The starting design is a 70-residue helical minibinder for which no reliable placement is found on its target, the glycine cleavage system H protein from Bifidobacteriaceae. All structures and effects on binding described here are computational predictions, not laboratory measurements.

Target sequence: MDSNEIGFDTGSATDGGVDPFGSPSADSGARAGRTGIRTGKSGNTADSIDMPEELSYSEDHVWVDTSVSPAVLGITAYAADKMGSLVYIDFPAEGDHVRAGDEALEVESAKAISPVPVPVDGTVRYINNAADEDPEIVNNDPYGEGWLIKIELDDDEPELLDSEQYAKIVKKQ

Starting binder sequence: SKEIYKFLIKHQIGKLAELIKKNIKDKGIIEKALKDLKELYEEVKDIDDEDELKIILKILYALNKIVKAQ

The predicted pose of the binder on its target:
């Protein structure tokens, strides 16, 4: 039993862009508002980050579509922009049970490593294999094809923000 | 920059080491794999070519996925 004698210095979290990030859509049905609900008039510049009104959000830049079951979870367009092009996503295993606050996923880019705290209690039913194979899908379509996991929620009412509340979080950043 | 790729490589080596300990049952294989990973971990600081670092990182991502699926 000498495997524990090989200590790795896994590095400092301070180098990894420790702050949150965060995205979207189900495979097909979870894209609430069908892309076009927010007109081009609301998309101004880099400061006009898309935040679909149909989704719920966390302070850690995670979106959740609770209108479907299993619920769909991803990172927001704001978080994807801050990370830059993703190169790796560390997914939980299908069947894992998670609790709100668990850092069940992690995303990595050439700029940063960031945990993705899930904001709900539930059981992971699916991971997005397309995003596993091509993480840039998350950057390109965070609320659509760029979803991360689908979770069967344990019950009741997760404590989530609406888009207006989340916009205030982003404004403070 | 080369420093962020070196950091990412070290991070992925740490993850791979934990996955090997969790998912592989043969302790002899675990010991040999961890020794080789430690050598790579220590050698990364000496790699100056950014493209070489990117290739190493890509390989580590693939190995992590393979061992995680075990």
């Amino acid at each position: 039993m000498d495997s524990n004698e090989i200590g790795f210095d896994t590095g400092s979290a301070t180098d990894g862009g420790v702050d949150p990030f965060g995205s979207p859509s189900a495979d097909s049905g979870a894209r609430a508002g069908r892309t076009g609900i927010r007109t081009g008039k609301s998309g101004n510049t880099a400061d006009s980050i898309d935040m679909p009104e149909e989704l719920s959000y966390s302070e850690d830049h995670v979106w959740v579509d609770t209108s479907v079951s299993p619920a769909v979870l991803g990172i927001t367009a704001y978080a994807a922009d801050k990370m830059g092009s993703l190169v790796y996503i560390d997914f939980p295993a299908e069947g894992d049970h998670v609790r709100a606050g668990d850092e069940a996923l992690e995303v990595e880019s050439a700029k940063a490593i960031s945990p993705v705290p899930v904001p709900v209690d539930g059981t992971v039913r699916y991971i997005n294999n397309a995003a596993d194979e091509d993480p840039e899908i998350v950057n390109n379509d965070p609320y659509g094809e760029g979803w991360l996991i689908k979770i069967e929620l344990d019950d009741d009412e997760p404590e989530l923000l609406d888009s207006e509340q989340y916009a205030k979080i982003v404004k403070k950043q | 920059s080369k420093e962020i790729y070196k950091f990412l490589i070290k991070h992925q080596i740490g993850k791979l080491a934990e996955l090997i300990k969790k998912n592989i049952k043969d302790k002899g294989i675990i010991e040999k794999a961890l020794k080789d990973l430690k050598e790579l971990y220590e050698e990364v600081k000496d790699i100056d070519d950014e493209d070489e670092l990117k290739i190493i990182l890509k390989i580590l991502y693939a190995l992590n996925k393979i061992v995680k699926a075990q």

Each step mutates the working design, the best binder so far, and only improvements are carried forward.

Step 1. If Gln12→Phe/Lys15→Arg/Tyr61→Glu is made, the binder is predicted to bind worse. These mutations in helices 1 and 3 leave its placement unresolved, so no contact explains the decline.

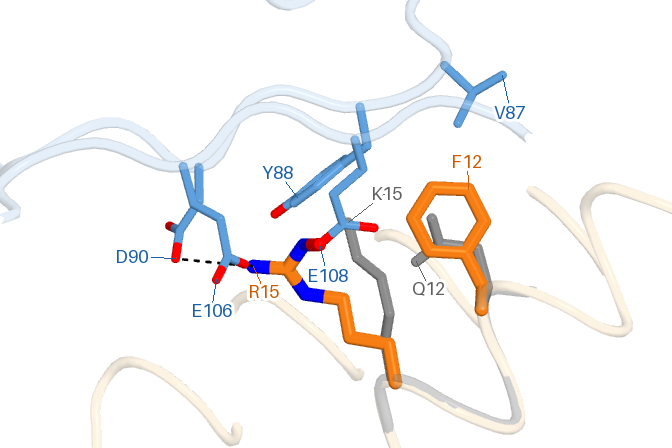
Gln12→Phe and Lys15→Arg near target Tyr88, Asp90 and Glu108, with the old binder overlaid on the new pose, old side chains gray, new ones orange and target residues blue. Each close-up shows one of several predicted models, with close polar atoms joined by dashes; only those that persist from model to model count as bonds in the text.

Step 2. Under the Glu31→Met/Leu34→His/Tyr61→Gln variant, interaction with the target is expected to be disfavoured. With helices 2 and 3 altered, the binder still lacks a dependable position, and the cause is unclear.

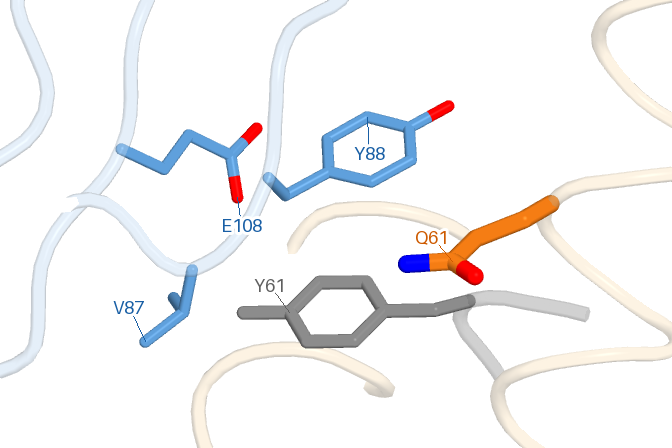
Tyr61→Gln with target Val87, Tyr88 and Glu108.

Step 3. Carrying Phe7→Met/Leu34→Met, the modelled complex appears about as stable as that of the working design. Binder Met7, in helix 1, rests against target Ala13 and Asp15, while Met34 in helix 2 finds no lasting partner. Neither is kept.

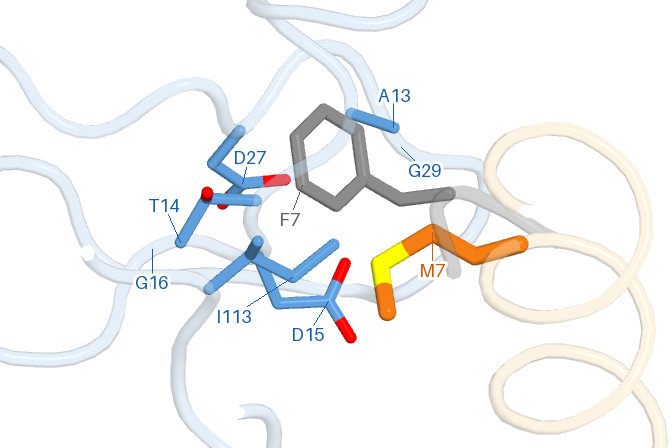
Phe7→Met with target Ala13, Asp15 and Ile113.

Step 4. Consider Phe7→Ser/Gly14→Leu/Leu37→Trp. Predicted affinity is essentially neither raised nor lowered. Binder Leu14 meets target Phe8 and Thr10, binder Trp37 grazes the same Phe8, and binder Ser7 holds no contact. The added nonpolar contact brings no net benefit.

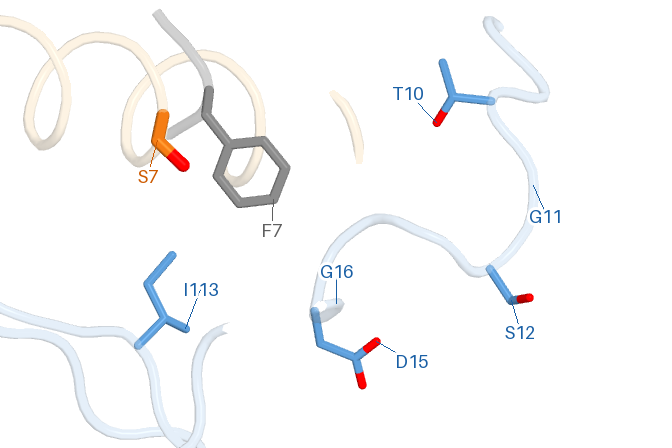
Phe7→Ser with target Thr10, Asp15 and Ile113.

Step 5. Ile4→Met: no appreciable change in predicted binding. This exchange of hydrophobic side chains in helix 1 leaves the placement uncertain, and the starting sequence remains the working design.

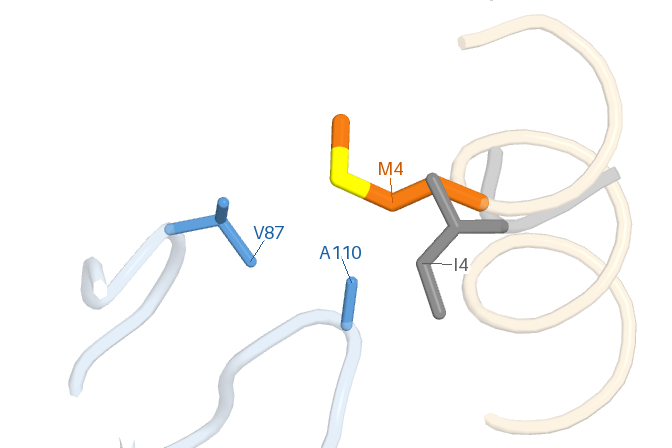
Ile4→Met with target Val87 and Ala110, the old binder overlaid on the new pose.

Step 6. Here is what Gln12→Arg does to this binder: it greatly raises predicted affinity. Previously unplaced, helix 1 now sets Arg12 against target Tyr88, with salt bridges to the strand residues Asp90, Glu106 and Glu108. The broad, positive guanidinium group probably anchors this acidic cluster as neutral glutamine cannot. Arg12 enters the working design.

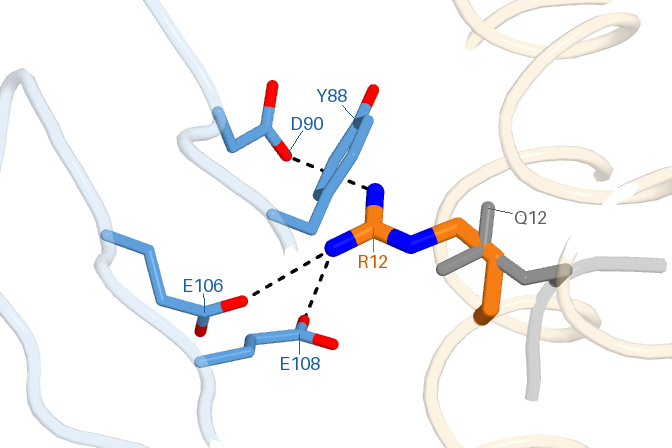
Gln12→Arg with target Tyr88, Asp90, Glu106 and Glu108.

Step 7. If Leu37→Gln is made, the binder is expected to bind far worse. Leu37, in helix 2, lies against target Phe8, and with glutamine the defined pose is lost. A polar amide may weaken that hydrophobic contact or the packing of the binder's own helices.

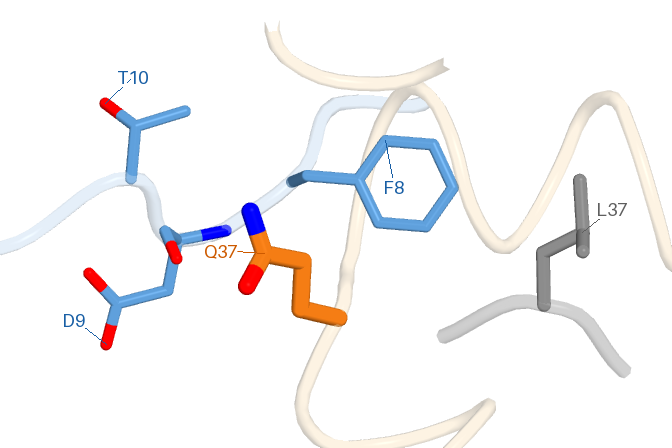
Leu37→Gln overlaid on the earlier pose, with target Phe8, Asp9 and Thr10.

Step 8. Under the Glu3→Arg/Tyr61→Leu variant, the computed interaction is strongly disfavoured, and the placement becomes uncertain. Binder Glu3 only brushes target Asp15, whereas binder Tyr61 contacts target Val87 and Tyr88 and hydrogen-bonds to Glu108. Losing that ring and hydroxyl is the likelier cause, although the mutations are not tested separately.

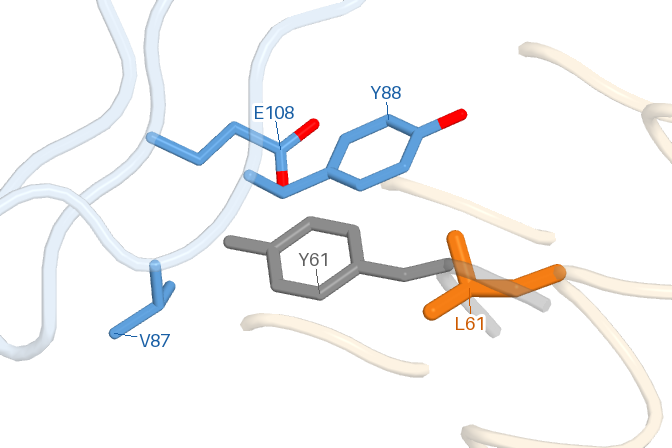
Tyr61→Leu with target Val87, Tyr88 and Glu108.

Step 9. Carrying Lys10→Gln/Glu42→Tyr, the modelled complex appears more stable. Binder position 10 gives up a glancing contact with target Thr14. In helix 2, where Glu42 has no regular partner, Tyr42 hydrogen-bonds to target Asp19 and Ser23 and leans on the latter. These bonds may help, but the pose also moves and neither mutation is isolated. Both are kept.

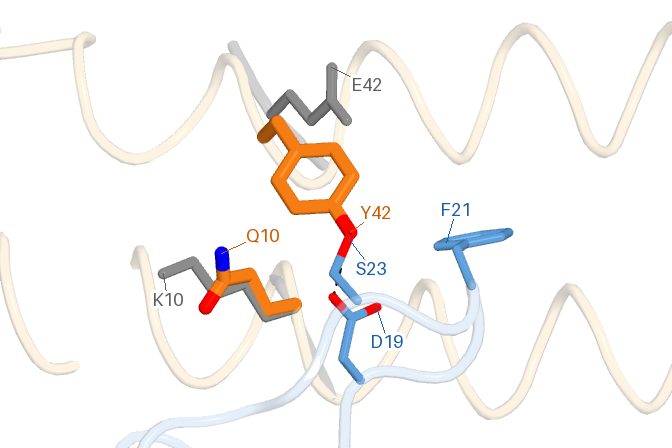
Lys10→Gln and Glu42→Tyr with target Asp19, Phe21 and Ser23, the old binder overlaid on the new pose.

Step 10. Consider Gly14→Asn/Tyr61→Arg. Relative to the working design, predicted affinity is sharply lowered. Binder position 14 moves from grazing target Pro20 to contacting Phe8. Binder Arg61 keeps target Tyr88 and forms a salt bridge with Glu108, but loses Val87. As the binder shifts, its Lys15 and Asn64 gain polar contacts, while its Ile4, Leu8 and His11 lose packing. The new charge pairs apparently fail to compensate.

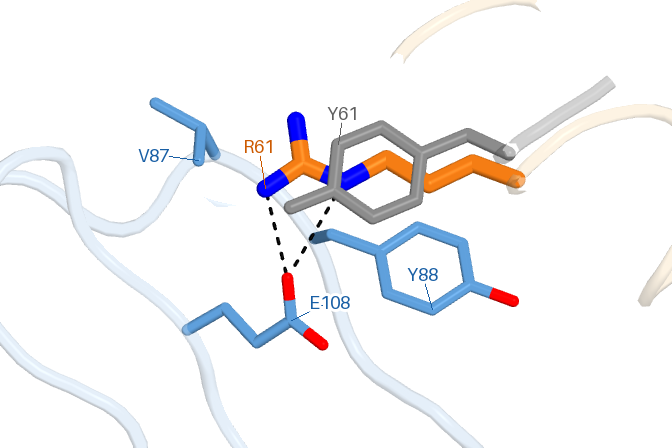
Tyr61→Arg with target Val87, Tyr88 and Glu108.

Step 11. Phe7→Trp/Arg12→Gln/Leu37→Phe: a far worse predicted binder, with no settled placement. Removing the salt bridges of binder Arg12 plausibly undoes step 6. Enlarging binder Phe7, which sits on target Ile113, and binder Leu37, which now skims target Phe21, may also contribute.

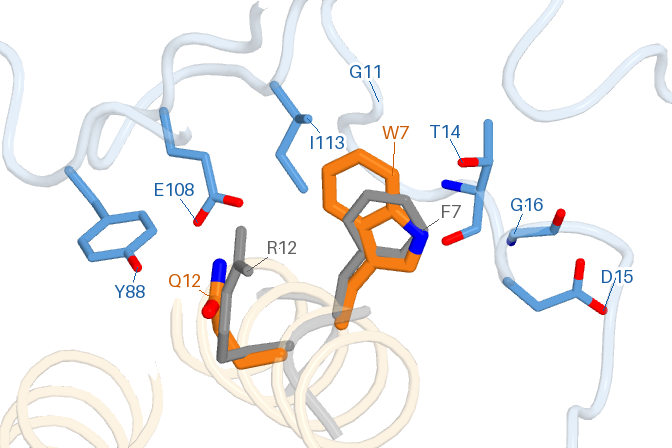
Phe7→Trp and Arg12→Gln overlaid on the earlier pose, with target Tyr88, Glu108 and Ile113.

Step 12. The effect of Leu8→Lys/Arg12→Lys/Lys65→Glu is a large fall in computed affinity, with loss of a reliable pose. A charge replaces binder Leu8 beside target Glu108 and Ile113, and the guanidinium leaves the acidic cluster. Binder Lys65, which contacts target Tyr88 and the Asp132 backbone, turns acidic. Any of these could be responsible.

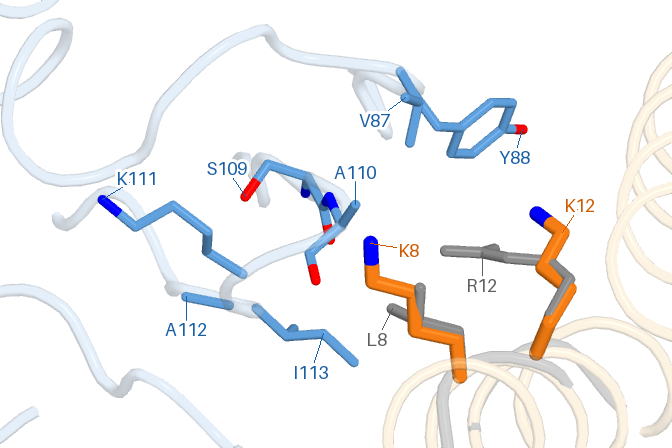
Leu8→Lys and Arg12→Lys overlaid on the earlier pose, with target Tyr88, Ala110 and Ile113.

Step 13. If Ile4→Met/Leu8→Met/Gly14→Asn is made, the binder is predicted to bind better. In a shifted pose, binder position 4 moves from target Ala110 to Lys111 and Ala112. Binder position 8 keeps target Ile113 and trades Glu108 for Ser109 and Ala110. Binder positions 14 and 41 both leave target Pro20. Flexible, unbranched methionines may follow this loop and its flanking strands more closely. All three mutations are carried forward.

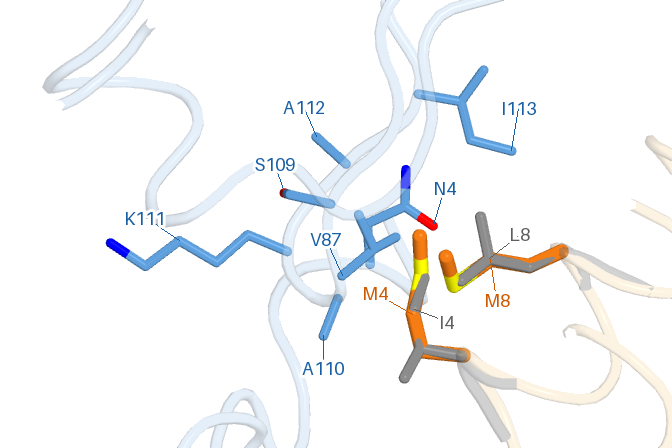
Ile4→Met and Leu8→Met with target Ser109 through Ile113, the old binder overlaid on the new pose.

Step 14. Under the Met4→Ile/Phe7→Met/Lys32→Glu variant, the modelled interaction is disfavoured. The binder shifts, its Ile4 falls back to target Ala110, and its position 7 exchanges target Ile113 for a faint contact with Ala13. Binder position 32 stays off the interface. Poorer packing along helix 1 is a likely cause, though no single mutation can be blamed.

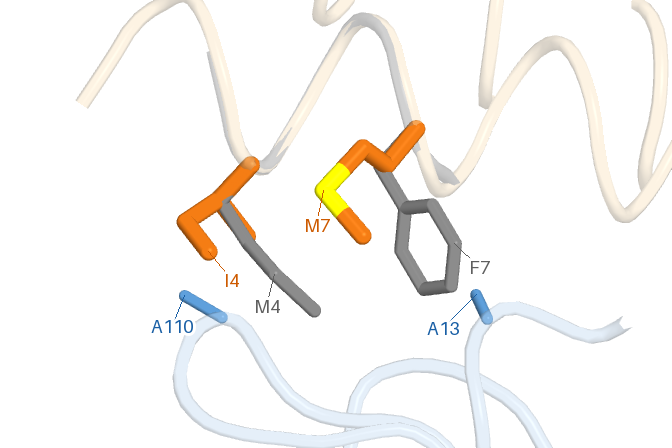
Met4→Ile and Phe7→Met with target Ala13 and Ala110, the old binder overlaid on the new pose.

Step 15. Carrying Arg12→Lys/Asn64→Phe, the predicted complex appears far less stable. Binder Lys12 retains target Tyr88 and Glu108 but no longer bridges to Asp90 or Glu106. In helix 3, Phe64 lies against target Tyr88 and Asp90, without asparagine's hydrogen bond to Tyr88. The displaced binder gains packing at target Phe8 and Asp9, which seemingly cannot replace these polar bonds.

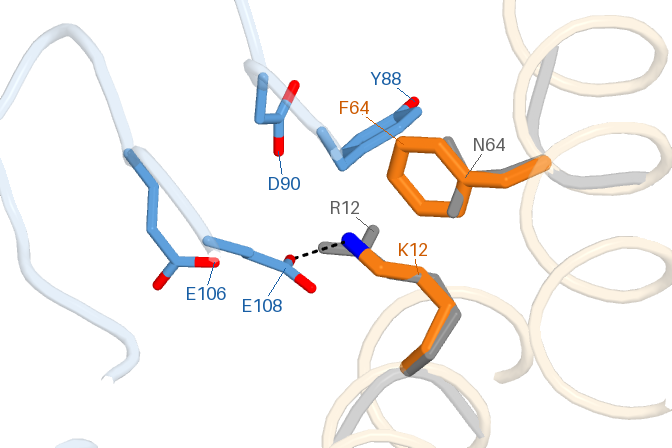
Arg12→Lys and Asn64→Phe with target Tyr88, Asp90, Glu106 and Glu108, the old binder overlaid on the new pose.

Step 16. Consider Met8→Leu. Predicted affinity is lowered. The pose adjusts, and binder Leu8 keeps target Ile113 but returns to Glu108, giving up Ser109 and Ala110. This lone reversion shows that Met8 contributes in its own right, probably through its longer reach.

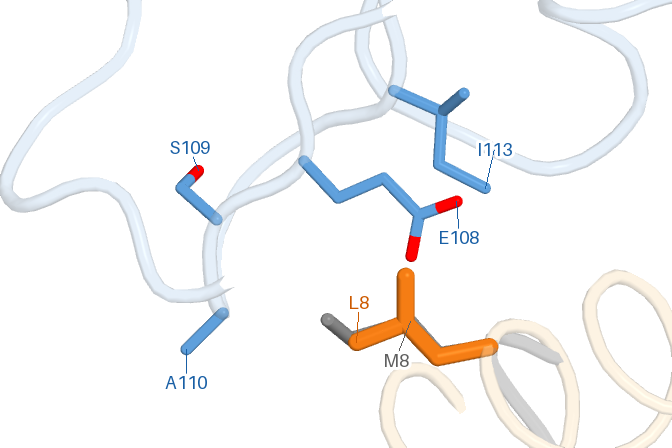
Met8→Leu with target Glu108, Ser109, Ala110 and Ile113, the old binder overlaid on the new pose.

Step 17. Met4→Glu: a far worse binder by prediction. Contact with target Lys111 and Ala112 dwindles to a light touch on Ala110, and in the altered pose binder Met8 loses target Ile113. Despite its lysine, this patch appears to prefer nonpolar packing to a carboxylate.

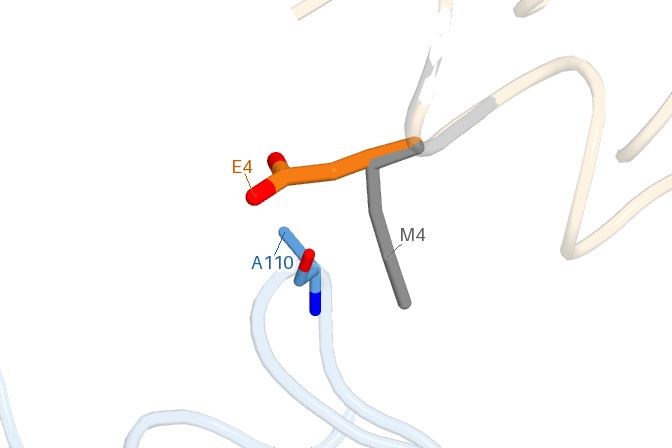
Met4→Glu with target Ala110, the old binder overlaid on the new pose.

The best design is that of step 13, carrying Ile4→Met/Leu8→Met/Lys10→Gln/Gln12→Arg/Gly14→Asn/Glu42→Tyr. It has a confidently modelled interface and is predicted to bind far better than the starting design.

Final binder sequence: SKEMYKFMIQHRINKLAELIKKNIKDKGIIEKALKDLKELYYEVKDIDDEDELKIILKILYALNKIVKAQ

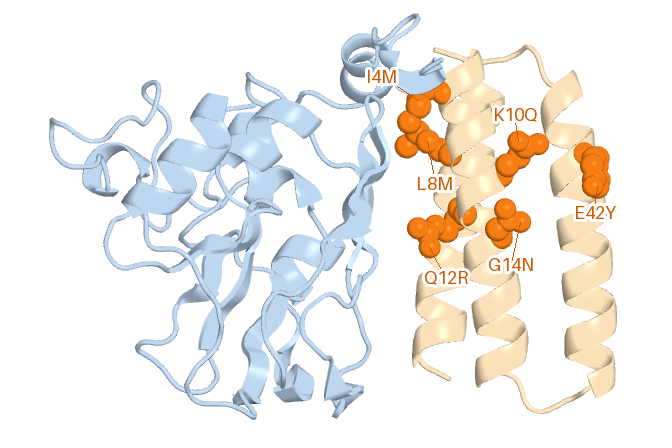
The whole final complex, with the target pale blue, the binder pale orange and side chains that differ from the start as orange spheres.

Against this target, the predictions chiefly favour arginine at binder position 12, resting on target Tyr88 and pairing with Asp90, Glu106 and Glu108. Along the same helix, they favour hydrophobic side chains over target Ser109 through Ile113: flexible methionines at positions 4 and 8 and, on less direct evidence, phenylalanine at 7. Binder His11 adds a hydrogen bond to target Glu106. Such packing may pay only once the binder is anchored, since Met4 alone does little for the starting design.

In helix 3, the favoured design surrounds target Tyr88 with side chains that both pack and hydrogen-bond: binder Tyr61, Asn64 and Lys65. Binder Lys65 and Lys68 also form salt bridges with target Asp132 and Asp90, respectively. The predictions argue against glutamate at binder position 4, leucine at 8 and glutamine at 37. Every variant replacing binder Arg12 or Tyr61 also fares worse, even with a positive replacement, although each of those variants carries other mutations too.